Side-chain swaps in a minibinder against Immunity protein 42

The target is Immunity protein 42 from Gammaproteobacteria: MIFGNPYRFAIWTDYIPQWGESYKNGLFHLIINGNLYPHNIRTSTLSSDLLEITDNDCALISHPQNEDIFSLSTEHAFKELLNLAYPEPSQEDEYPEQTFDYIITSSNISESGGRFFAIADGKSLRIIGGVTERLVEDRSGNGNRWEYINKPFIEDITLSKKEVDIIMADVKKYAEAFLNE

The starting binder, and first working design, is: STPADTVDFIRFFLDRARQNLAIDDPERIELFAGFAVMYSRGLLKKGVSDPDDKENLISILQSLIEVLEESSAGDAVNIKLRAQLREAIAEVRS

The two are predicted to dock like this:
Amino acid sequence: MIFGNPYRFAIWTDYIPQWGESYKNGLFHLIINGNLYPHNIRTSTLSSDLLEITDNDCALISHPQNEDIFSLSTEHAFKELLNLAYPEPSQEDEYPEQTFDYIITSSNISESGGRFFAIADGKSLRIIGGVTERLVEDRSGNGNRWEYINKPFIEDITLSKKEVDIIMADVKKYAEAFLNE
Amino acid sequence: STPADTVDFIRFFLDRARQNLAIDDPERIELFAGFAVMYSRGLLKKGVSDPDDKENLISILQSLIEVLEESSAGDAVNIKLRAQLREAIAEVRS
């Protein structure tokens, strides 16, 4: 199932019964400007991703208002949104306050190093994000570590709130039918 | 989704494969061709009756075979994908 326009903004999700017996596993991606997030095929636990993306606190649904951030350039808006959600600890504040209001919630995306946000102004919703980290093998071979991507490509698209609400209403209907079976 | 919507999504995978042909990325060509095969099989399992949807699907799948033939990779995955695309075309015509 595809919800929306894959050349602008869409959610792609499909159930693949062969990928698990205990959980309903499948595909879960954002498609933004024709690009997939996650970039690669990755098993989603659909009960988690469908509940997270349709949660009332997901920024695609809550439409968090912020005229100041909405007016910023791509780089400045993304940097500000990252700092609100994932502030760096410092000597002065080891546990800085976090704001999750602007997050597009999906475990499949975040576990792939993706960071995506939505910000509203008036009738518009700006969707902005990218892959900022990648999982790499430790040199010792004793596991994996996260590495920051230098100068990541940042998606930035503005849709009407109405267009996004239609997409998310269809995803909610699919999620309710799928999860109640 | 309608059969026409699914055909449009398979065309999206063709467009991505063409982009990756232009930048010489055969791994990405194979990725998007694989998705096109998967969605084509799902569509054919549900059935396609509209002659325009059938014609559009055949055209898209033929174009994907051409993209795979033009790819710099002649690996086993490329050969398998072309065979699967030809099988799908034959099924649409049957």
């Amino acid at each position: 199932m595809i919800f929306g326009n894959p050349y602008r903004f869409a959610i792609w999700t499909d159930y693949i019964p062969q990928w698990g017996e205990s959980y309903k596993n499948g595909l879960f991606h954002l498609i933004i400007n024709g690009n997939l997030y996650p970039h690669n095929i990755r098993t989603s636990t659909l009960s988690s991703d469908l509940l997270e993306i349709t949660d009332n606190d997901c920024a695609l649904i809550s439409h968090p208002q912020n005229e100041d951030i909405f007016s910023l350039s791509t780089e400045h808006a993304f940097k500000e949104l990252l700092n609100l959600a994932y502030p760096e600890p410092s000597q002065e504040d080891e546990y800085p306050e976090q704001t999750f209001d602007y997050i597009i919630t999906s475990s499949n995306i975040s576990e792939s190093g993706g960071r995506f946000f939505a910000i509203a102004d008036g009738k518009s919703l700006r969707i902005i994000g990218g892959v900022t980290e990648r999982l790499v093998e430790d040199r010792s071979g004793n596991g994996n570590r996260w590495e920051y991507i230098n100068k990541p490509f940042i998606e930035d698209i503005t849709l009407s709130k109405k267009e996004v609400d239609i997409i998310m209403a269809d995803v909610k209907k699919y999620a309710e039918a799928f999860l109640n079976e | 989704s309608t059969p026409a919507d699914t055909v449009d999504f398979i065309r999206f995978f063709l467009d991505r494969a063409r982009q990756n042909l232009a930048i010489d990325d055969p791994e990405r060509i194979e990725l998007f061709a694989g998705f096109a095969v998967m969605y084509s099989r799902g569509l054919l399992k549900k059935g396609v009756s509209d002659p325009d949807d059938k014609e559009n699907l055949i055209s898209i799948l033929q174009s994907l075979i051409e993209v795979l033939e033009e790819s710099s990779a002649g690996d086993a995955v490329n050969i398998k994908l072309r065979a699967q695309l030809r099988e799908a075309i034959a099924e649409v015509r049957s």

Every structure and binding effect described here is computed rather than measured.

Problem: Binder Phe13 (helix 1) rests on target Trp12, and binder Phe35 (helix 2) on target Trp12 and Ile41. What do Phe13Leu and Phe35His do together?

Solution: Predicted binding is much weaker, so the start is retained. No reliable pose emerges, but losing hydrophobic surface against Trp12 is a plausible cause.

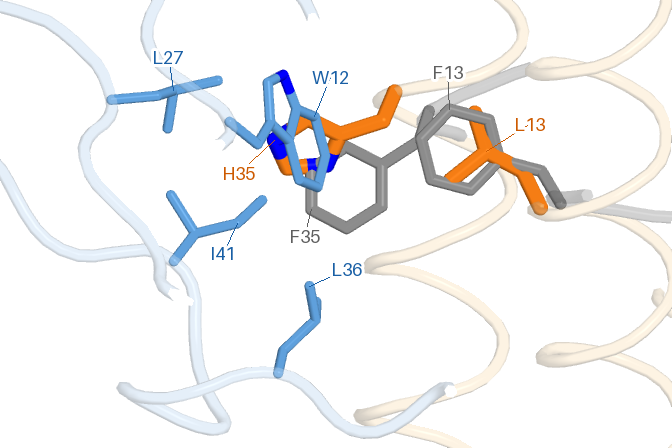
Phe35His and Phe13Leu, with old side chains gray, new ones orange, and target Trp12, Leu27, Leu36 and Ile41 blue. The close-ups each come from a single predicted structure, whose polar contacts are dashed; the text counts only contacts that most of the models share.

Problem: In helix 2, Phe35Met replaces the same ring, while Met38Trp enlarges a residue without steady target contact. What follows?

Solution: This variant is a poorer predicted binder and is dropped. Its placement is uncertain, so contacts cannot explain the loss.

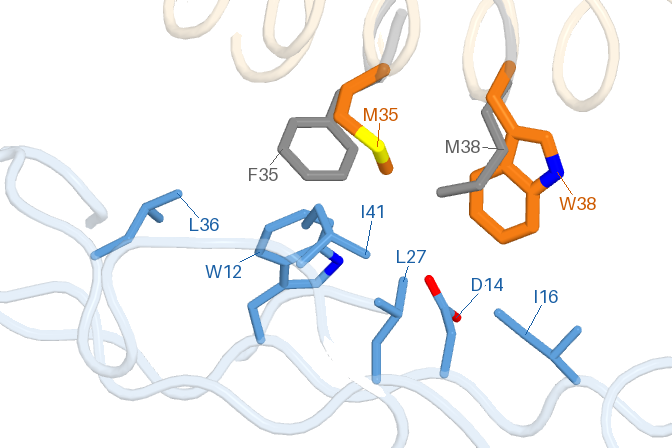
Phe35Met and Met38Trp near target Trp12, Asp14 and Ile41.

Problem: Binder Arg16 (helix 1) grazes target Gly34. How does Arg16Met fare?

Solution: It is more likely to bind, by the model, and becomes the working design. Met16 brushes target Gly34 and Leu36, although binder Phe9 loses contact with target Trp12. An uncharged side chain may suit this nonpolar edge.

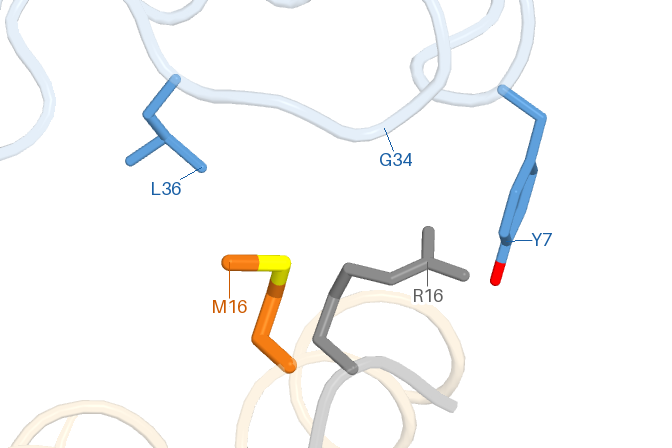
Arg16Met beside target Tyr7, Gly34 and Leu36.

Problem: In binder helix 1, Phe13 lies against target Ile2 and Trp12, while Gln19 has no regular partner. What about Phe13Leu with Gln19Lys?

Solution: Predicted binding is stronger, and both swaps are kept. Leu13 skims Trp12, Lys19 just reaches target Gly34 and Asn35, and binder Phe9 returns to Trp12. Leucine may leave Phe9 more room, but neither swap can be credited alone.

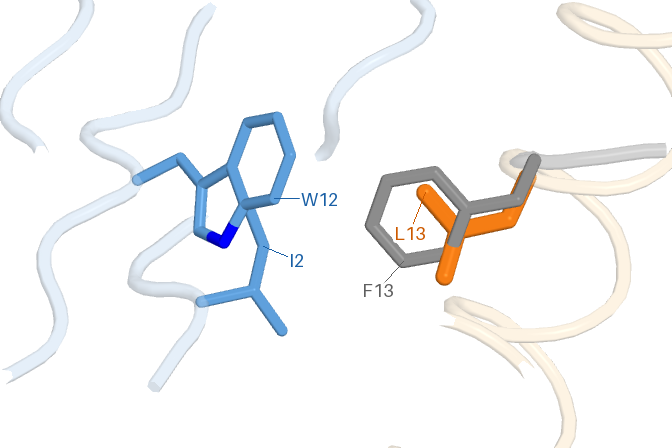
Phe13Leu beside target Ile2 and Trp12.

Problem: Binder Phe12 (helix 1) meets target Pro6, Tyr7, Ile31, Gly34 and Leu36, and binder Phe35 meets target Trp12, Leu27 and Ile41. What comes of Phe12Val plus Phe35Leu?

Solution: The variant is a far poorer predicted binder and is set aside. There is no dependable pose, though smaller side chains would probably underfill both hydrophobic patches.

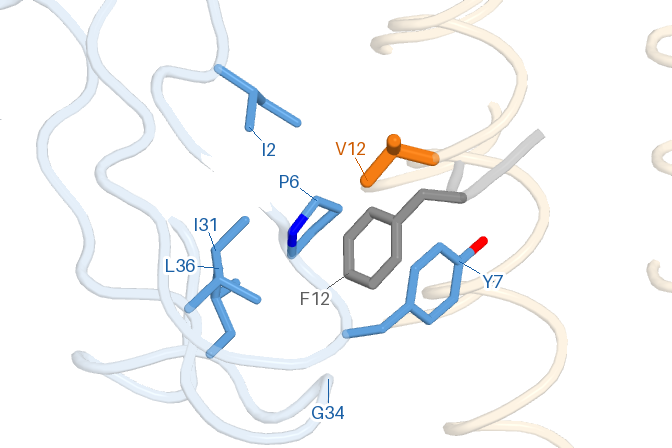
Phe12Val among target Pro6, Tyr7, Ile31, Gly34 and Leu36.

Problem: Phe35Pro replaces the ring on target Trp12, Leu27 and Ile41, and Ala73Ser alters a loop residue outside the interface. What happens?

Solution: Predicted binding weakens sharply, and neither swap stays. Pro35 reaches Trp12 and Ile41 but not Leu27, binder Tyr39 settles against Trp12, and Ser73 finds no partner. Proline covers less surface and may also strain helix 2.

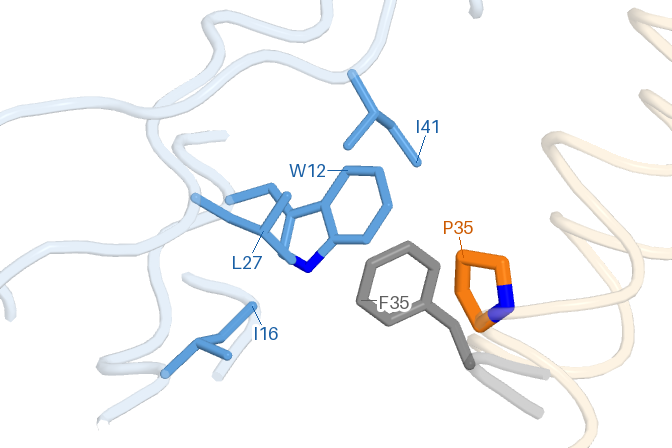
Phe35Pro with target Trp12, Ile16, Leu27 and Ile41.

Problem: Binder Arg28 (helix 2) leans on target His39 and hydrogen-bonds to its backbone. What does Arg28Gln do?

Solution: It gives a far better predicted binder, the new working design. Gln28 lies against target Asn40 and Ile41 and hydrogen-bonds to the Ile41 backbone, which apparently suits its reach. Elsewhere, binder Leu13 closes on target Trp12, and new hydrogen bonds join binder Lys19 to target Asn35 and the binder's Phe12 backbone to target Tyr7.

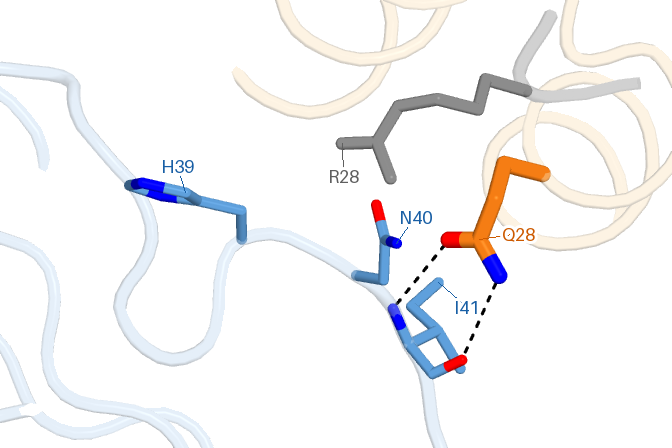
Arg28Gln beside target His39, Asn40 and Ile41.

Problem: Binder Phe35 now touches target Trp12, Ile16, Trp19, Leu27 and Ile41, while Ala33 on the same binder helix has no partner. How do Ala33Val and Phe35Val fare?

Solution: By the model, this variant is much less likely to bind, and it is discarded. Val33 adds no contact, and Val35 keeps only Trp12. Binder Gln28 loses its packing on Ile41, and binder Phe12 and Tyr39 lose hydrogen bonds. Valine seems too small for the pocket.

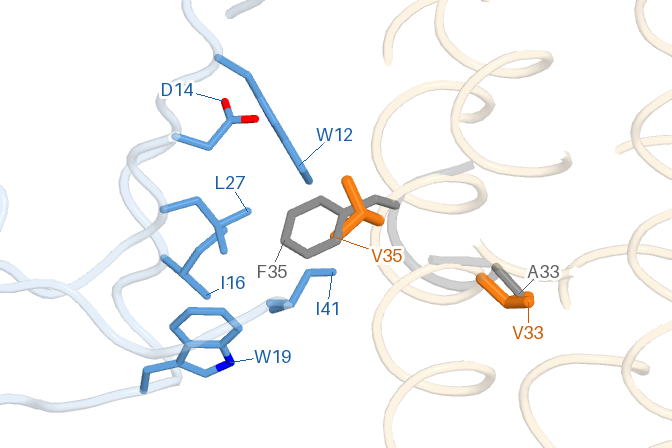
Phe35Val and Ala33Val with target Trp12, Ile16, Trp19, Leu27 and Ile41.

Problem: Binder Glu55 (helix 3) makes no lasting target contact. What is the effect of Glu55Ala?

Solution: Predicted binding is about the same, and the working design stands. Ala55 also stays clear of the target, which probably explains why.

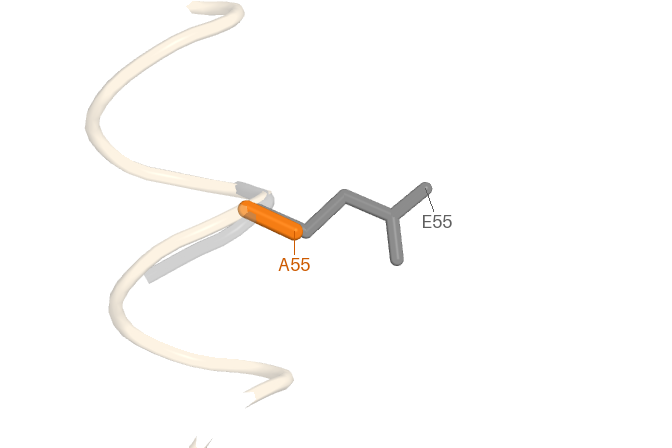
Glu55Ala, with no target residue near enough to draw.

Problem: In helix 2, binder Phe32 sits on target Trp12, Leu36 and Ile41, and binder Met38 grazes target Asp14. What do Phe32Val and Met38Ile bring?

Solution: Predicted binding is weaker, so both are dropped. Val32 only brushes Ile41, and Ile38 has no partner. The lost aromatic packing is the likelier cause.

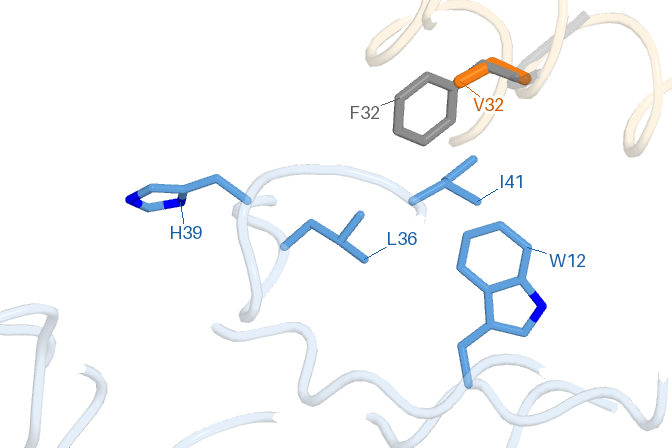
Phe32Val with target Trp12, Leu36, His39 and Ile41.

Problem: In helix 1, binder Arg11 skims target Tyr7, and binder Phe12 covers the patch around it. What about Arg11Trp with Phe12Val?

Solution: The pair makes a poorer predicted binder and is not kept. Trp11 still only skims Tyr7, and Val12 holds just target Tyr7 and Gly34. Binder Asp15 and Lys19 lose their hydrogen bonds. New contacts from binder Ser1, Asp8 and Phe9 apparently cannot make up the difference.

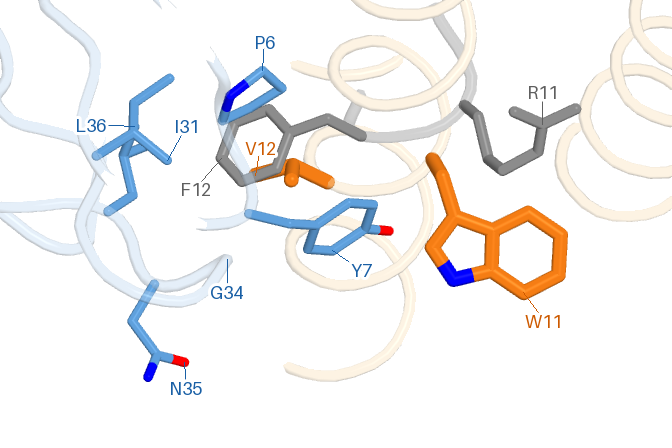
Phe12Val and Arg11Trp near target Pro6, Tyr7, Ile31 and Gly34.

Problem: Binder Lys19 hydrogen-bonds to target Asn35, and binder Tyr39 (helix 2) to target Trp12, Asp14 and the Met1 backbone. What follows from Lys19Thr and Tyr39Arg?

Solution: Binding becomes far less likely, by the model, and the working design stays. Thr19 loses touch with the target, while Arg39 forms a salt bridge with Asp14. That charge pair seems a poor trade for the hydrogen bonds lost at both positions.

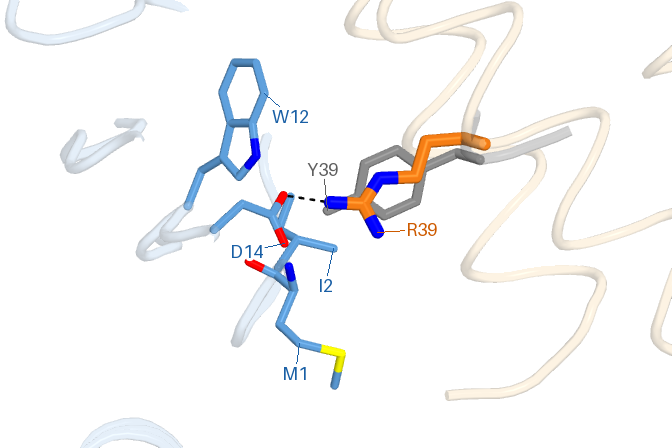
Tyr39Arg with target Met1, Ile2, Trp12 and Asp14.

Problem: Binder Gln28 touches target Asn40 and Ile41, bonding to the latter's backbone. How does Gln28Asn compare?

Solution: Predicted binding is much weaker, so glutamine remains. Asn28 merely grazes Asn40, and binder Lys19 loses its bond to target Asn35. With the same amide on a chain one carbon shorter, asparagine probably cannot reach the Ile41 backbone.

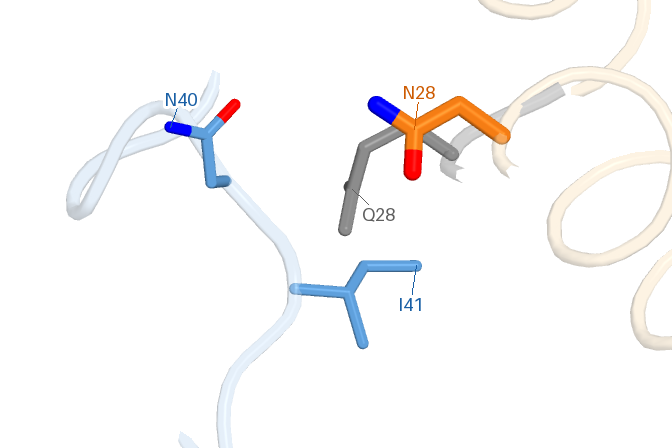
Gln28Asn beside target Asn40 and Ile41.

Problem: Binder Met38 lightly touches target Asp14. What does Met38Ile do alone?

Solution: Predicted binding is essentially unchanged, and Met38 is retained. Ile38 has no steady contact, and binder Phe35 slips off target Trp19. This points to Phe32Val as the costly half of the earlier pair.

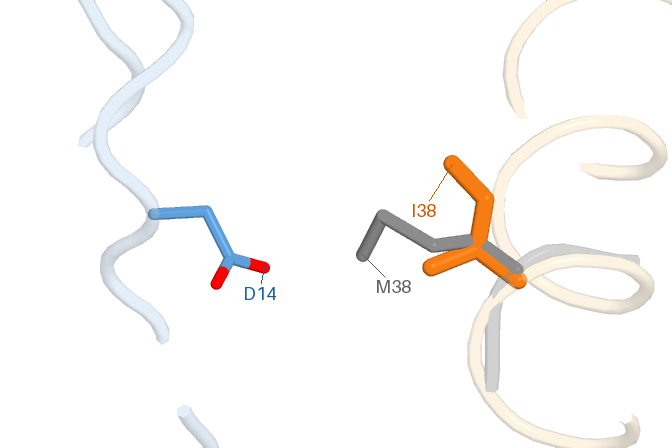
Met38Ile near target Asp14.

Problem: Binder Gln28 engages target Asn40 and Ile41, and binder Phe32 covers target Trp12, Leu36 and Ile41. What results from Gln28Val with Phe32Trp?

Solution: This is a much poorer predicted binder and is left behind. Trp32 keeps the same partners, but Val28 has none. Binder Leu13 loses its packing on Trp12, and binder Phe35 loses target Ile16 and Trp19. Valine's side chain cannot hydrogen-bond and the larger ring may displace its neighbours, so either could be responsible.

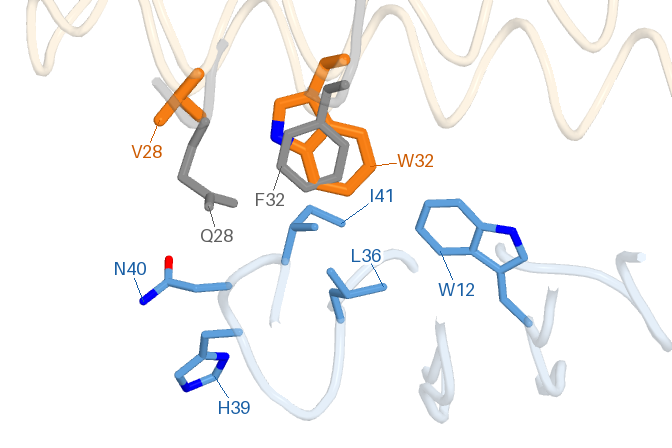
Phe32Trp and Gln28Val with target Trp12, Leu36, Asn40 and Ile41.

Problem: Binder Asp15 (helix 1) hydrogen-bonds to target Tyr7, and binder Tyr39 to target Met1, Trp12 and Asp14. How do Asp15Glu and Tyr39Leu fare?

Solution: Predicted binding is far weaker, and neither is adopted. Glu15 still bonds to Tyr7, but the binder's Phe12 backbone no longer does, and Leu39 makes no steady contact. Losing tyrosine's hydrogen bonds is the likelier explanation.

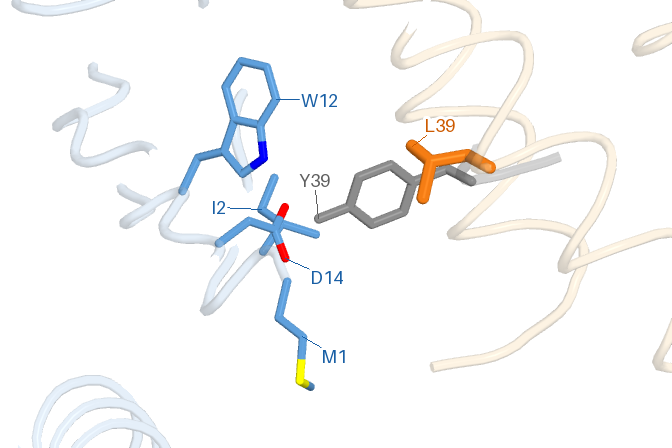
Tyr39Leu with target Met1, Ile2, Trp12 and Asp14.

Problem: Binder Asp8 (helix 1) brushes target Tyr7, and binder Gln62 (helix 3) lies outside the interface. What do Asp8Leu and Gln62Glu do?

Solution: The variant is a better predicted binder, and both swaps are kept. Leu8 nestles against target Pro6 and Tyr7, while Glu62 has no partner. Added hydrophobic packing probably helps, although neither swap is tested alone.

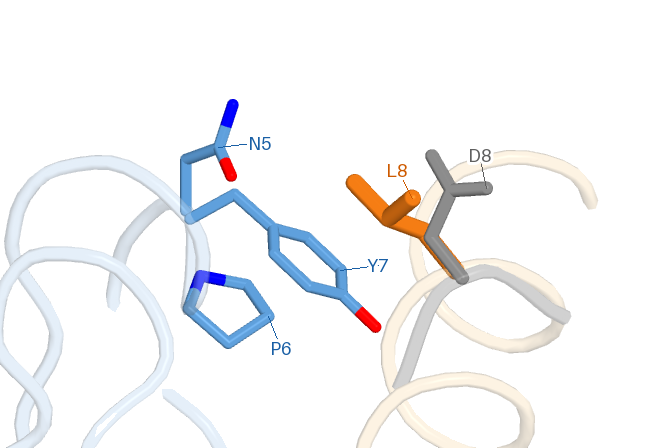
Asp8Leu beside target Asn5, Pro6 and Tyr7.

The best design overall carries Asp8Leu, Phe13Leu, Arg16Met, Gln19Lys, Arg28Gln and Gln62Glu. It has a confidently modelled interface and far stronger predicted binding than the start: STPADTVLFIRFLLDMARKNLAIDDPEQIELFAGFAVMYSRGLLKKGVSDPDDKENLISILESLIEVLEESSAGDAVNIKLRAQLREAIAEVRS

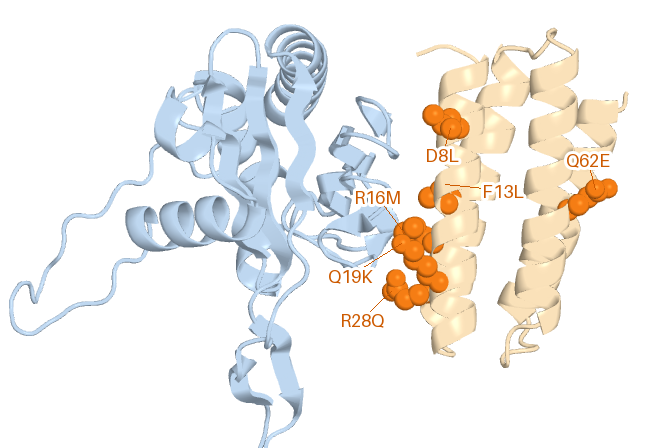
The final complex, with the target pale blue, the binder pale orange and side chains that differ from the start as orange spheres.

The predictions favor a hydrophobic face across binder helices 1 and 2. Phe12 and Leu8 cover target Pro6 and Tyr7; binder Phe9, Leu13, Phe32 and Phe35 surround target Trp12; and binder Leu31 rests on target Ile41. At the edge, binder position 16 prefers methionine to arginine.

They also favor polar side chains of suitable reach, most clearly Gln28 for the target's Ile41 backbone. Binder Tyr39 bonds to target Met1, Trp12 and Asp14, while binder Asp15 and Lys19 bond to target Tyr7 and Asn35, respectively. The predictions argue against shortening Gln28 and, on the evidence of paired swaps, against shrinking Phe12 or Phe32 or replacing Phe35 or Tyr39.